# Fitting a minibinder to a charged thioredoxin surface

How can a binder grip a surface where small nonpolar patches lie among arginines, lysines and acidic residues? Covering hydrocarbon is generally favorable, but stripping water from a charge is costly unless a polar partner replaces it. This site on a Hymenobacteraceae thiol-disulfide isomerase, or thioredoxin, poses that problem to a 74-residue minibinder.

Target sequence: MTITESNDNDLRRLIFEKEKVVVKFVEEACPVCKTLAPAFARFSADPTFSDITFVRMNASENPVSSKEVKMTGTPFFAIYRNGTLVDCGIISTEAGLEELLLRLK

Starting binder: SVYVLAYADIKVGDSSVYLGFYLDREPDENGIEETYYLAKREYRKDKNGNWRLIKARAQRFSTLDEFIAAIKAL

The two are predicted to dock like this:
């Protein structure tokens, strides 16, 4: 399991320390977030994405980070390369998540 | 700990610019390490009402002088 839990205090440092980062913003009451969790975990362990740091954040507990990406709902994903946001959006399917990760490669 | 120094979310029609200004202060064995962050993101609202990222820049600075210079260059 290679998923890091992050927060508003740590995220900006993390995205500059790691070359490629994907952040999953979730809420406690989010059925789609729960449905996608196995796929997110599986991708985090997949050698194809071994150069990507997988991060999970609670959106309601971390308003700075969620505001920065204009989060409009959950699950919300953001990908960063060398500290710069590359893409973000609501993704509700495993195929959509894989496509997002491939864009970060 | 990260402090939000300032932010702006400027919306004009279907365009939006976000500016974020942050300071991270962390003690280490050599004292207090300070890092300044500047984030600028440009969004466009699509026909469905979703904000789409158009352009983004993020910069990290180790000194206040460099941070101020970058802000002035915005």
């Amino acid at each position: 399991m290679t998923i890091t839990e992050s927060n508003d205090n740590d995220l900006r440092r993390l995205i500059f320390e790691k070359e490629k980062v994907v952040v999953k913003f979730v809420e406690e009451a989010c059925p789609v977030c729960k449905t996608l969790a196995p796929a997110f975990a599986r991708f985090s362990a997949d050698p194809t994405f071994s150069d990507i740091t997988f991060v999970r954040m609670n959106a309601s507990e971390n308003p700075v980070s969620s505001k920065e990406v204009k989060m409009t709902g959950t699950p919300f994903f953001a990908i960063y390369r060398n500290g710069t946001l590359v893409d973000c959006g609501i993704i509700s399917t495993e195929a959509g998540l894989e496509e997002l990760l491939l864009r970060l490669k | 700990s990260v402090y939000v120094l300032a932010y702006a979310d400027i919306k004009v029609g279907d365009s939006s610019v976000y500016l974020g200004f942050y300071l991270d202060r962390e003690p280490d064995e050599n004292g207090i390490e300070e890092t300044y962050y500047l984030a600028k993101r440009e969004y466009r609202k699509d026909k469905n009402g979703n904000w789409r990222l158009i352009k983004a820049r993020a910069q990290r600075f180790s000194t206040l002088d460099e941070f101020i210079a970058a802000i002035k260059a915005l």

All structures and binding effects here come from computation rather than measurement. Each trial edits the working design, the best binder so far, and its edits are carried forward only if the variant ranks better.

## Trial 1: Tyr18 to Asp, Arg41 to Trp

Binder Tyr18, on strand 2, touches target Glu68. Arg41, on strand 3, forms a salt bridge with that glutamate, hydrogen-bonds to its backbone and contacts target Leu85. The variant ranks worse. It cannot be placed reliably, so no contacts explain the result.

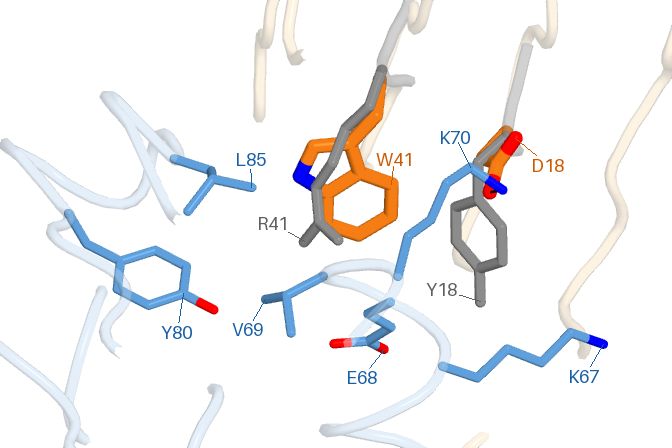
Tyr18 to Asp and Arg41 to Trp near target Glu68 and Leu85, with old side chains gray, new ones orange and target residues blue. In every panel, a dashed line is a polar contact in that particular model; only those that persist from model to model count as bonds in the text.

## Trial 2: Tyr43 to Arg, Ala56 to Lys

Binder Tyr43, on strand 3, meets the target's Glu68 backbone and Lys70, while Ala56, on strand 4, rests against target Leu85. Predicted binding is reduced. The binding geometry is uncertain, though added positive charge may suit the lysine's neighborhood poorly.

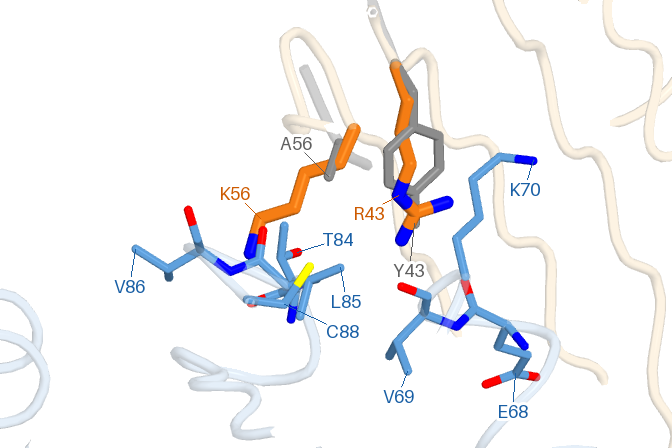
Tyr43 to Arg and Ala56 to Lys, overlaid on the earlier pose, near target Glu68, Lys70 and Leu85.

## Trial 3: Tyr18 to Phe, Tyr22 to Trp

Both strand 2 tyrosines touch target Glu68. Tyr22 hydrogen-bonds to it and also contacts target Arg12 and Val64. The modelled interface improves, and both edits are kept.

Phe18 spreads across target Val64, Lys67 and Glu68, while Trp22 lies against target Arg12 and hydrogen-bonds to the Asp8 backbone. The rings plausibly suit the hydrocarbon stems of these charged side chains, though their contributions cannot be separated.

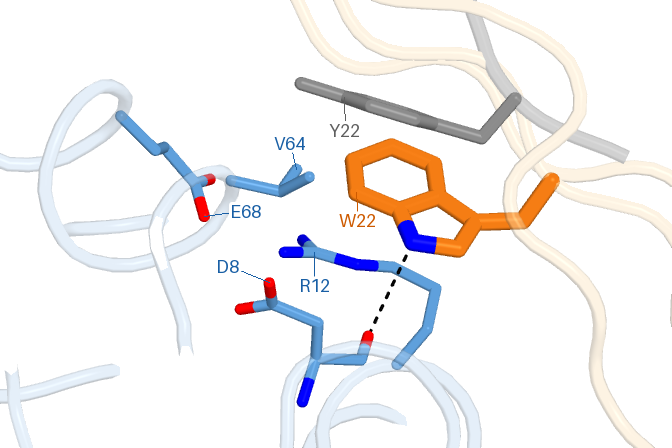
Tyr22 to Trp among target Asp8, Arg12, Val64 and Glu68.

## Trial 4: Gln59 to Leu, Arg60 to Leu

On binder strand 4, Gln59 grazes target Phe16 and Arg60 lies against it. The pair of edits is predicted to be severely damaging. No dependable arrangement of the complex emerges, leaving the cause unresolved.

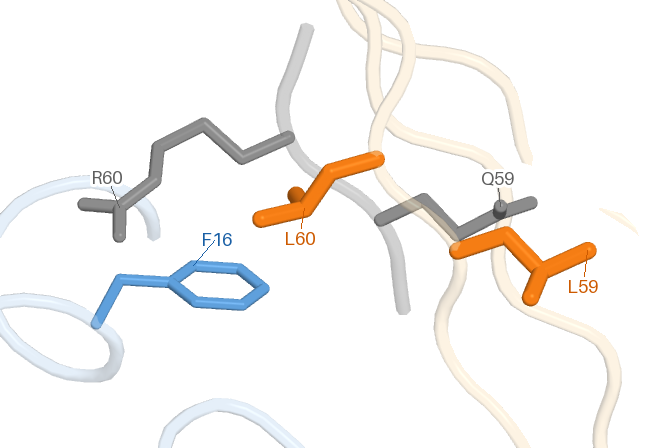
Gln59 to Leu and Arg60 to Leu beside target Phe16.

## Trial 5: Phe18 to Asp, Arg41 to Val

Binder Phe18 covers target Val64, Lys67 and Glu68. Arg41 pairs with that glutamate but also sits near target Arg12. Together the edits are predicted to stabilize the complex, and both are retained.

Asp18 forms a salt bridge with target Lys70, and Val41 still touches the glutamate. The new ion pair and relief of repulsion between the arginines may outweigh the lost contacts.

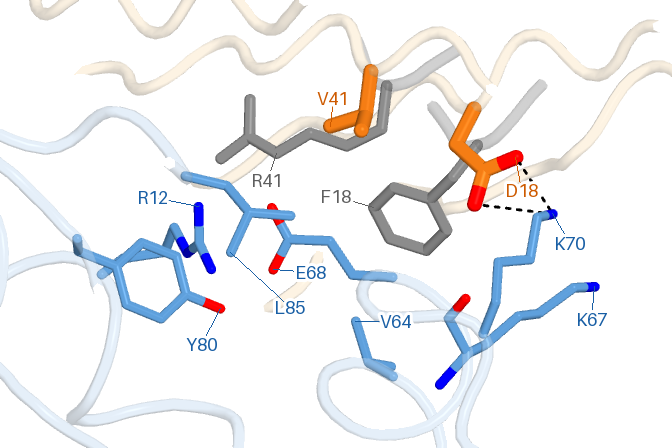
Phe18 to Asp and Arg41 to Val near target Arg12, Glu68 and Lys70.

## Trial 6: Lys11 to Glu, Asp18 to Phe

Binder Lys11, on strand 1, holds a like charge near target Lys70, the partner of binder Asp18. Predicted binding is greatly improved, and this becomes the working design.

Phe18 again covers target Val64, Lys67 and Glu68, and binder Val4 and Trp22 regain hydrogen bonds lost in the previous trial. Glu11 only brushes the target lysine, so the likely benefit combines restored packing with reduced repulsion.

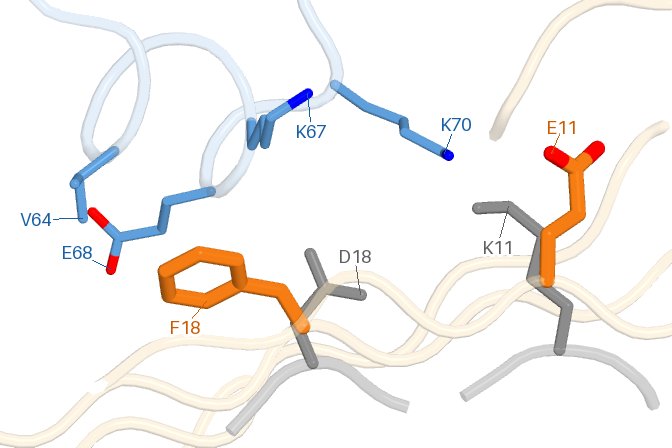
Lys11 to Glu and Asp18 to Phe with target Val64, Lys67, Glu68 and Lys70.

## Trial 7: Trp22 to Tyr, Tyr43 to Trp

Both binder residues hydrogen-bond to the target backbone, Trp22 at Asp8 and Tyr43 at Glu68 and Val69. The modelled interface deteriorates. Tyr22 reaches target Val64 and Trp43 reaches target Cys88, but this packing probably fails to repay the loss of those bonds.

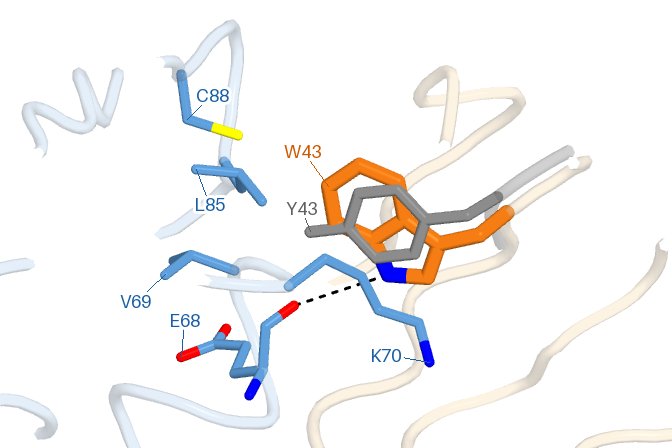
Tyr43 to Trp near target Glu68, Val69, Lys70 and Cys88.

## Trial 8: Phe18 to Tyr, Trp51 to Asp

Binder Phe18 sits on the target's Val64 patch, and Trp51, on strand 4, flanks target Lys70. This combination ranks worse. Tyr18 hydrogen-bonds to the valine's backbone, Asp51 still touches the lysine, and binder Glu11 gains a salt bridge to it. These polar gains may be worth less than the nonpolar cover surrendered.

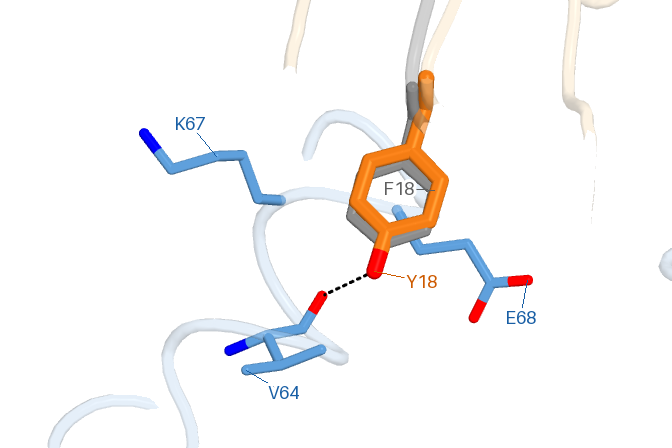
Phe18 to Tyr against target Val64, Lys67 and Glu68.

## Trial 9: Phe18 to His, Trp22 to Ile

Binder Phe18 spans target Val64, Lys67 and Glu68, while Trp22 engages target Asp8 and Arg12. Predicted binding falls sharply. His18 retains only the glutamate and Ile22 only the arginine, with the hydrogen bond to target Asp8 gone. Shrinking both contact patches at once probably accounts for the large effect.

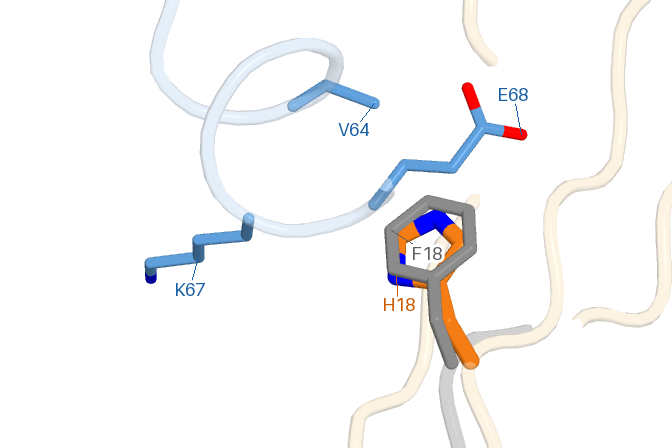
Phe18 to His beside target Val64, Lys67 and Glu68.

## Trial 10: Phe18 to Tyr, Trp51 to His

Binder Phe18 contacts the target helix around Val64, and Trp51 leans on target Lys70. The edits are predicted to destabilize the complex. Tyr18 again bonds to the valine's backbone and His51 meets the lysine, but binder Val4 and Trp22 lose hydrogen bonds. Either the added hydroxyl or the smaller ring could be responsible.

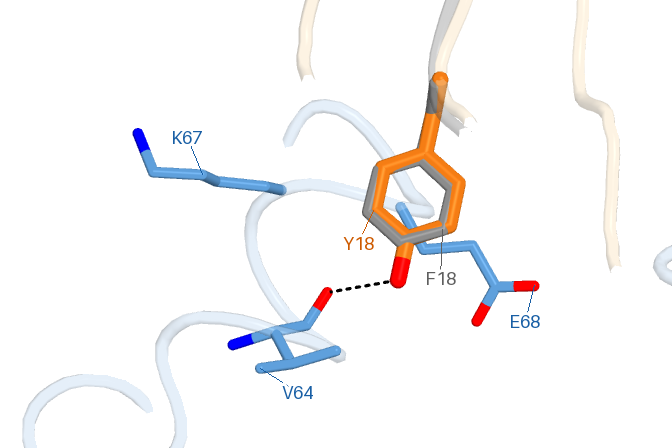
Phe18 to Tyr with target Val64, Lys67 and Glu68.

## Trial 11: Ala58 to Leu, Arg60 to Leu

On binder strand 4, both residues touch target Phe16, and Ala58 also meets target Thr84. The result ranks worse. Leu60 keeps the phenylalanine contact, whereas Leu58 trades both partners for target Gly83, suggesting that extra bulk fits awkwardly here.

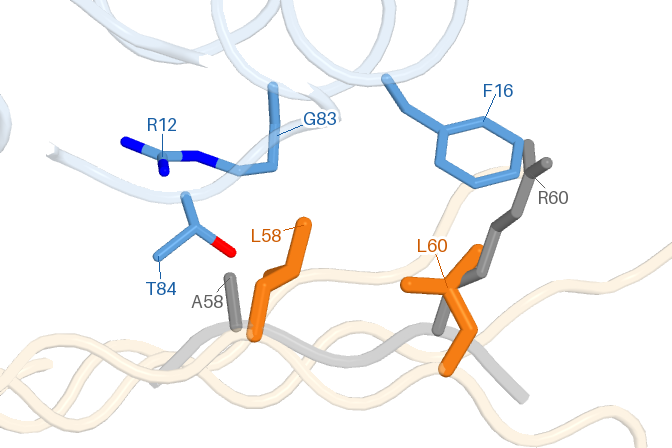
Ala58 to Leu and Arg60 to Leu near target Phe16, Gly83 and Thr84.

## Trial 12: Trp22 to Tyr, Trp51 to Asn

Binder Trp22 engages target Arg12 and the Asp8 backbone, while Trp51 borders target Lys70. Replacing both is predicted to be damaging. Tyr22 adds contact with target Val64 but loses the backbone bond, and Asn51 presumably offers the lysine less surface than an indole does.

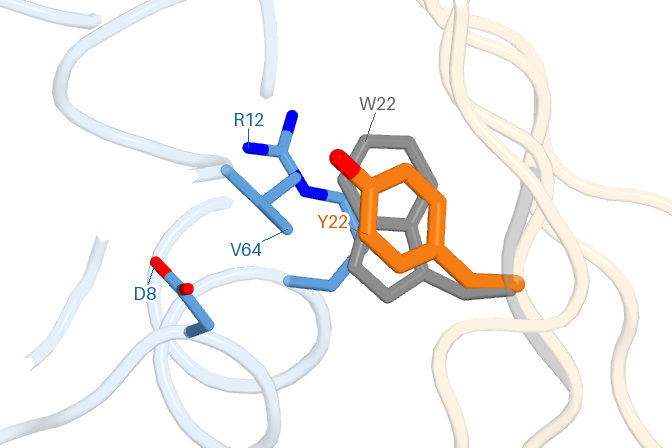
Trp22 to Tyr near target Asp8, Arg12 and Val64.

## Trial 13: Ala39 to Leu, Gln59 to His

Binder Ala39, on strand 3, scarcely reaches target Arg12 and Glu68, and Gln59 skims target Phe16. Predicted binding is reduced. His59 remains peripheral, while Leu39 contacts the glutamate and binder Val41 ceases to. The leucine may simply displace a useful neighbor.

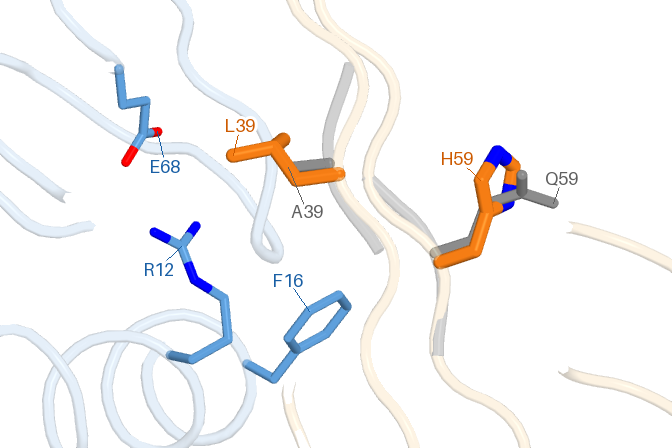
Ala39 to Leu and Gln59 to His with target Arg12, Phe16 and Glu68.

## Trial 14: Trp22 to Phe, Asp24 to Glu

On binder strand 2, Trp22 bonds to the target's Asp8 backbone and Asp24 pairs with target Arg13. The variant ranks below the working design. Glu24 preserves the salt bridge, and Phe22 touches target Arg12 and Val64. Its ring lacks a hydrogen-bond donor, a plausible source of the decline.

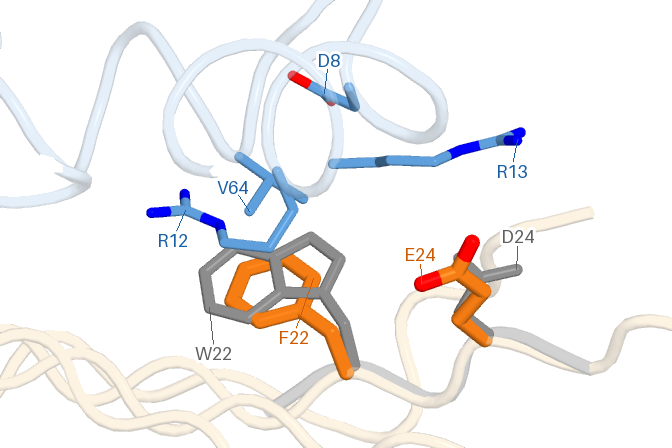
Trp22 to Phe and Asp24 to Glu among target Asp8, Arg12, Arg13 and Val64.

## Trial 15: Ser1 to Tyr, Arg60 to Met

The binder's terminal Ser1 brushes target Arg13, and Arg60 rests on target Phe16. With these edits the modelled interface deteriorates. Tyr1 makes little contact and Met60 still meets the phenylalanine, so the contacts offer no clear explanation.

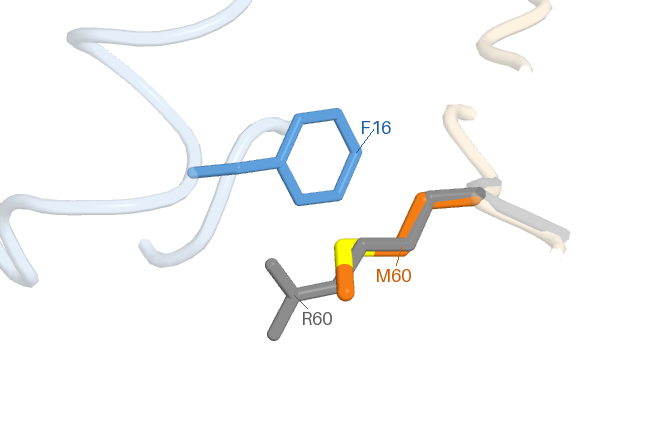
Arg60 to Met beside target Phe16.

## Trial 16: Val2 to Thr, Ala58 to Leu

Binder Val2, on strand 1, touches target Asn9 and Arg13, while Ala58 adjoins target Phe16 and Thr84. The complex is predicted to be less stable. Thr2 loses the arginine, and Leu58 reaches target Ile15, Phe16 and Gly83 but leaves Thr84. Added polarity at one position or bulk at the other may be the cost.

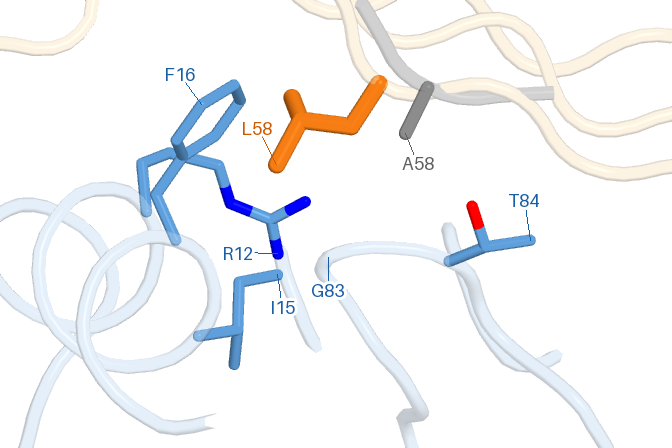
Ala58 to Leu among target Ile15, Phe16, Gly83 and Thr84.

## The resulting design

The best design comes from trial 6 and ranks far better than the start. It carries Lys11 to Glu, Tyr18 to Phe, Tyr22 to Trp and Arg41 to Val.

Final binder: SVYVLAYADIEVGDSSVFLGFWLDREPDENGIEETYYLAKVEYRKDKNGNWRLIKARAQRFSTLDEFIAAIKAL

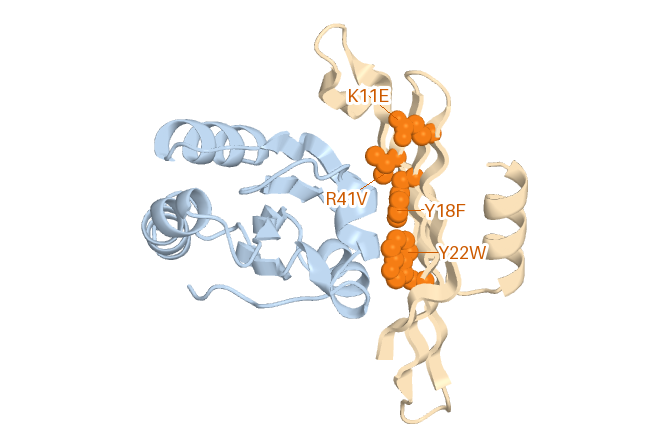
The final complex, with the target pale blue, the binder pale orange and side chains that differ from the start as orange spheres.

## What this target wants from a binder

The predictions favor aromatic side chains laid along the target's charged residues: Phe18 over target Val64, Lys67 and Glu68, Trp22 against target Arg12, and Trp51 beside target Lys70. At binder positions 22 and 43, the preferred rings, tryptophan and tyrosine, also hydrogen-bond to the target backbone. Around them, binder Asp9 pairs with target Lys70, binder Asp24 and Glu26 pair with target Arg13, and the binder's small Ala58 and long Arg60 meet target Phe16.

Because every trial combines edits, preferences at single positions remain inferences. With that caution, the predictions favor avoiding positive charge at binder positions 11 and 41, extra bulk at 39 and 58, and smaller substitutes for either tryptophan.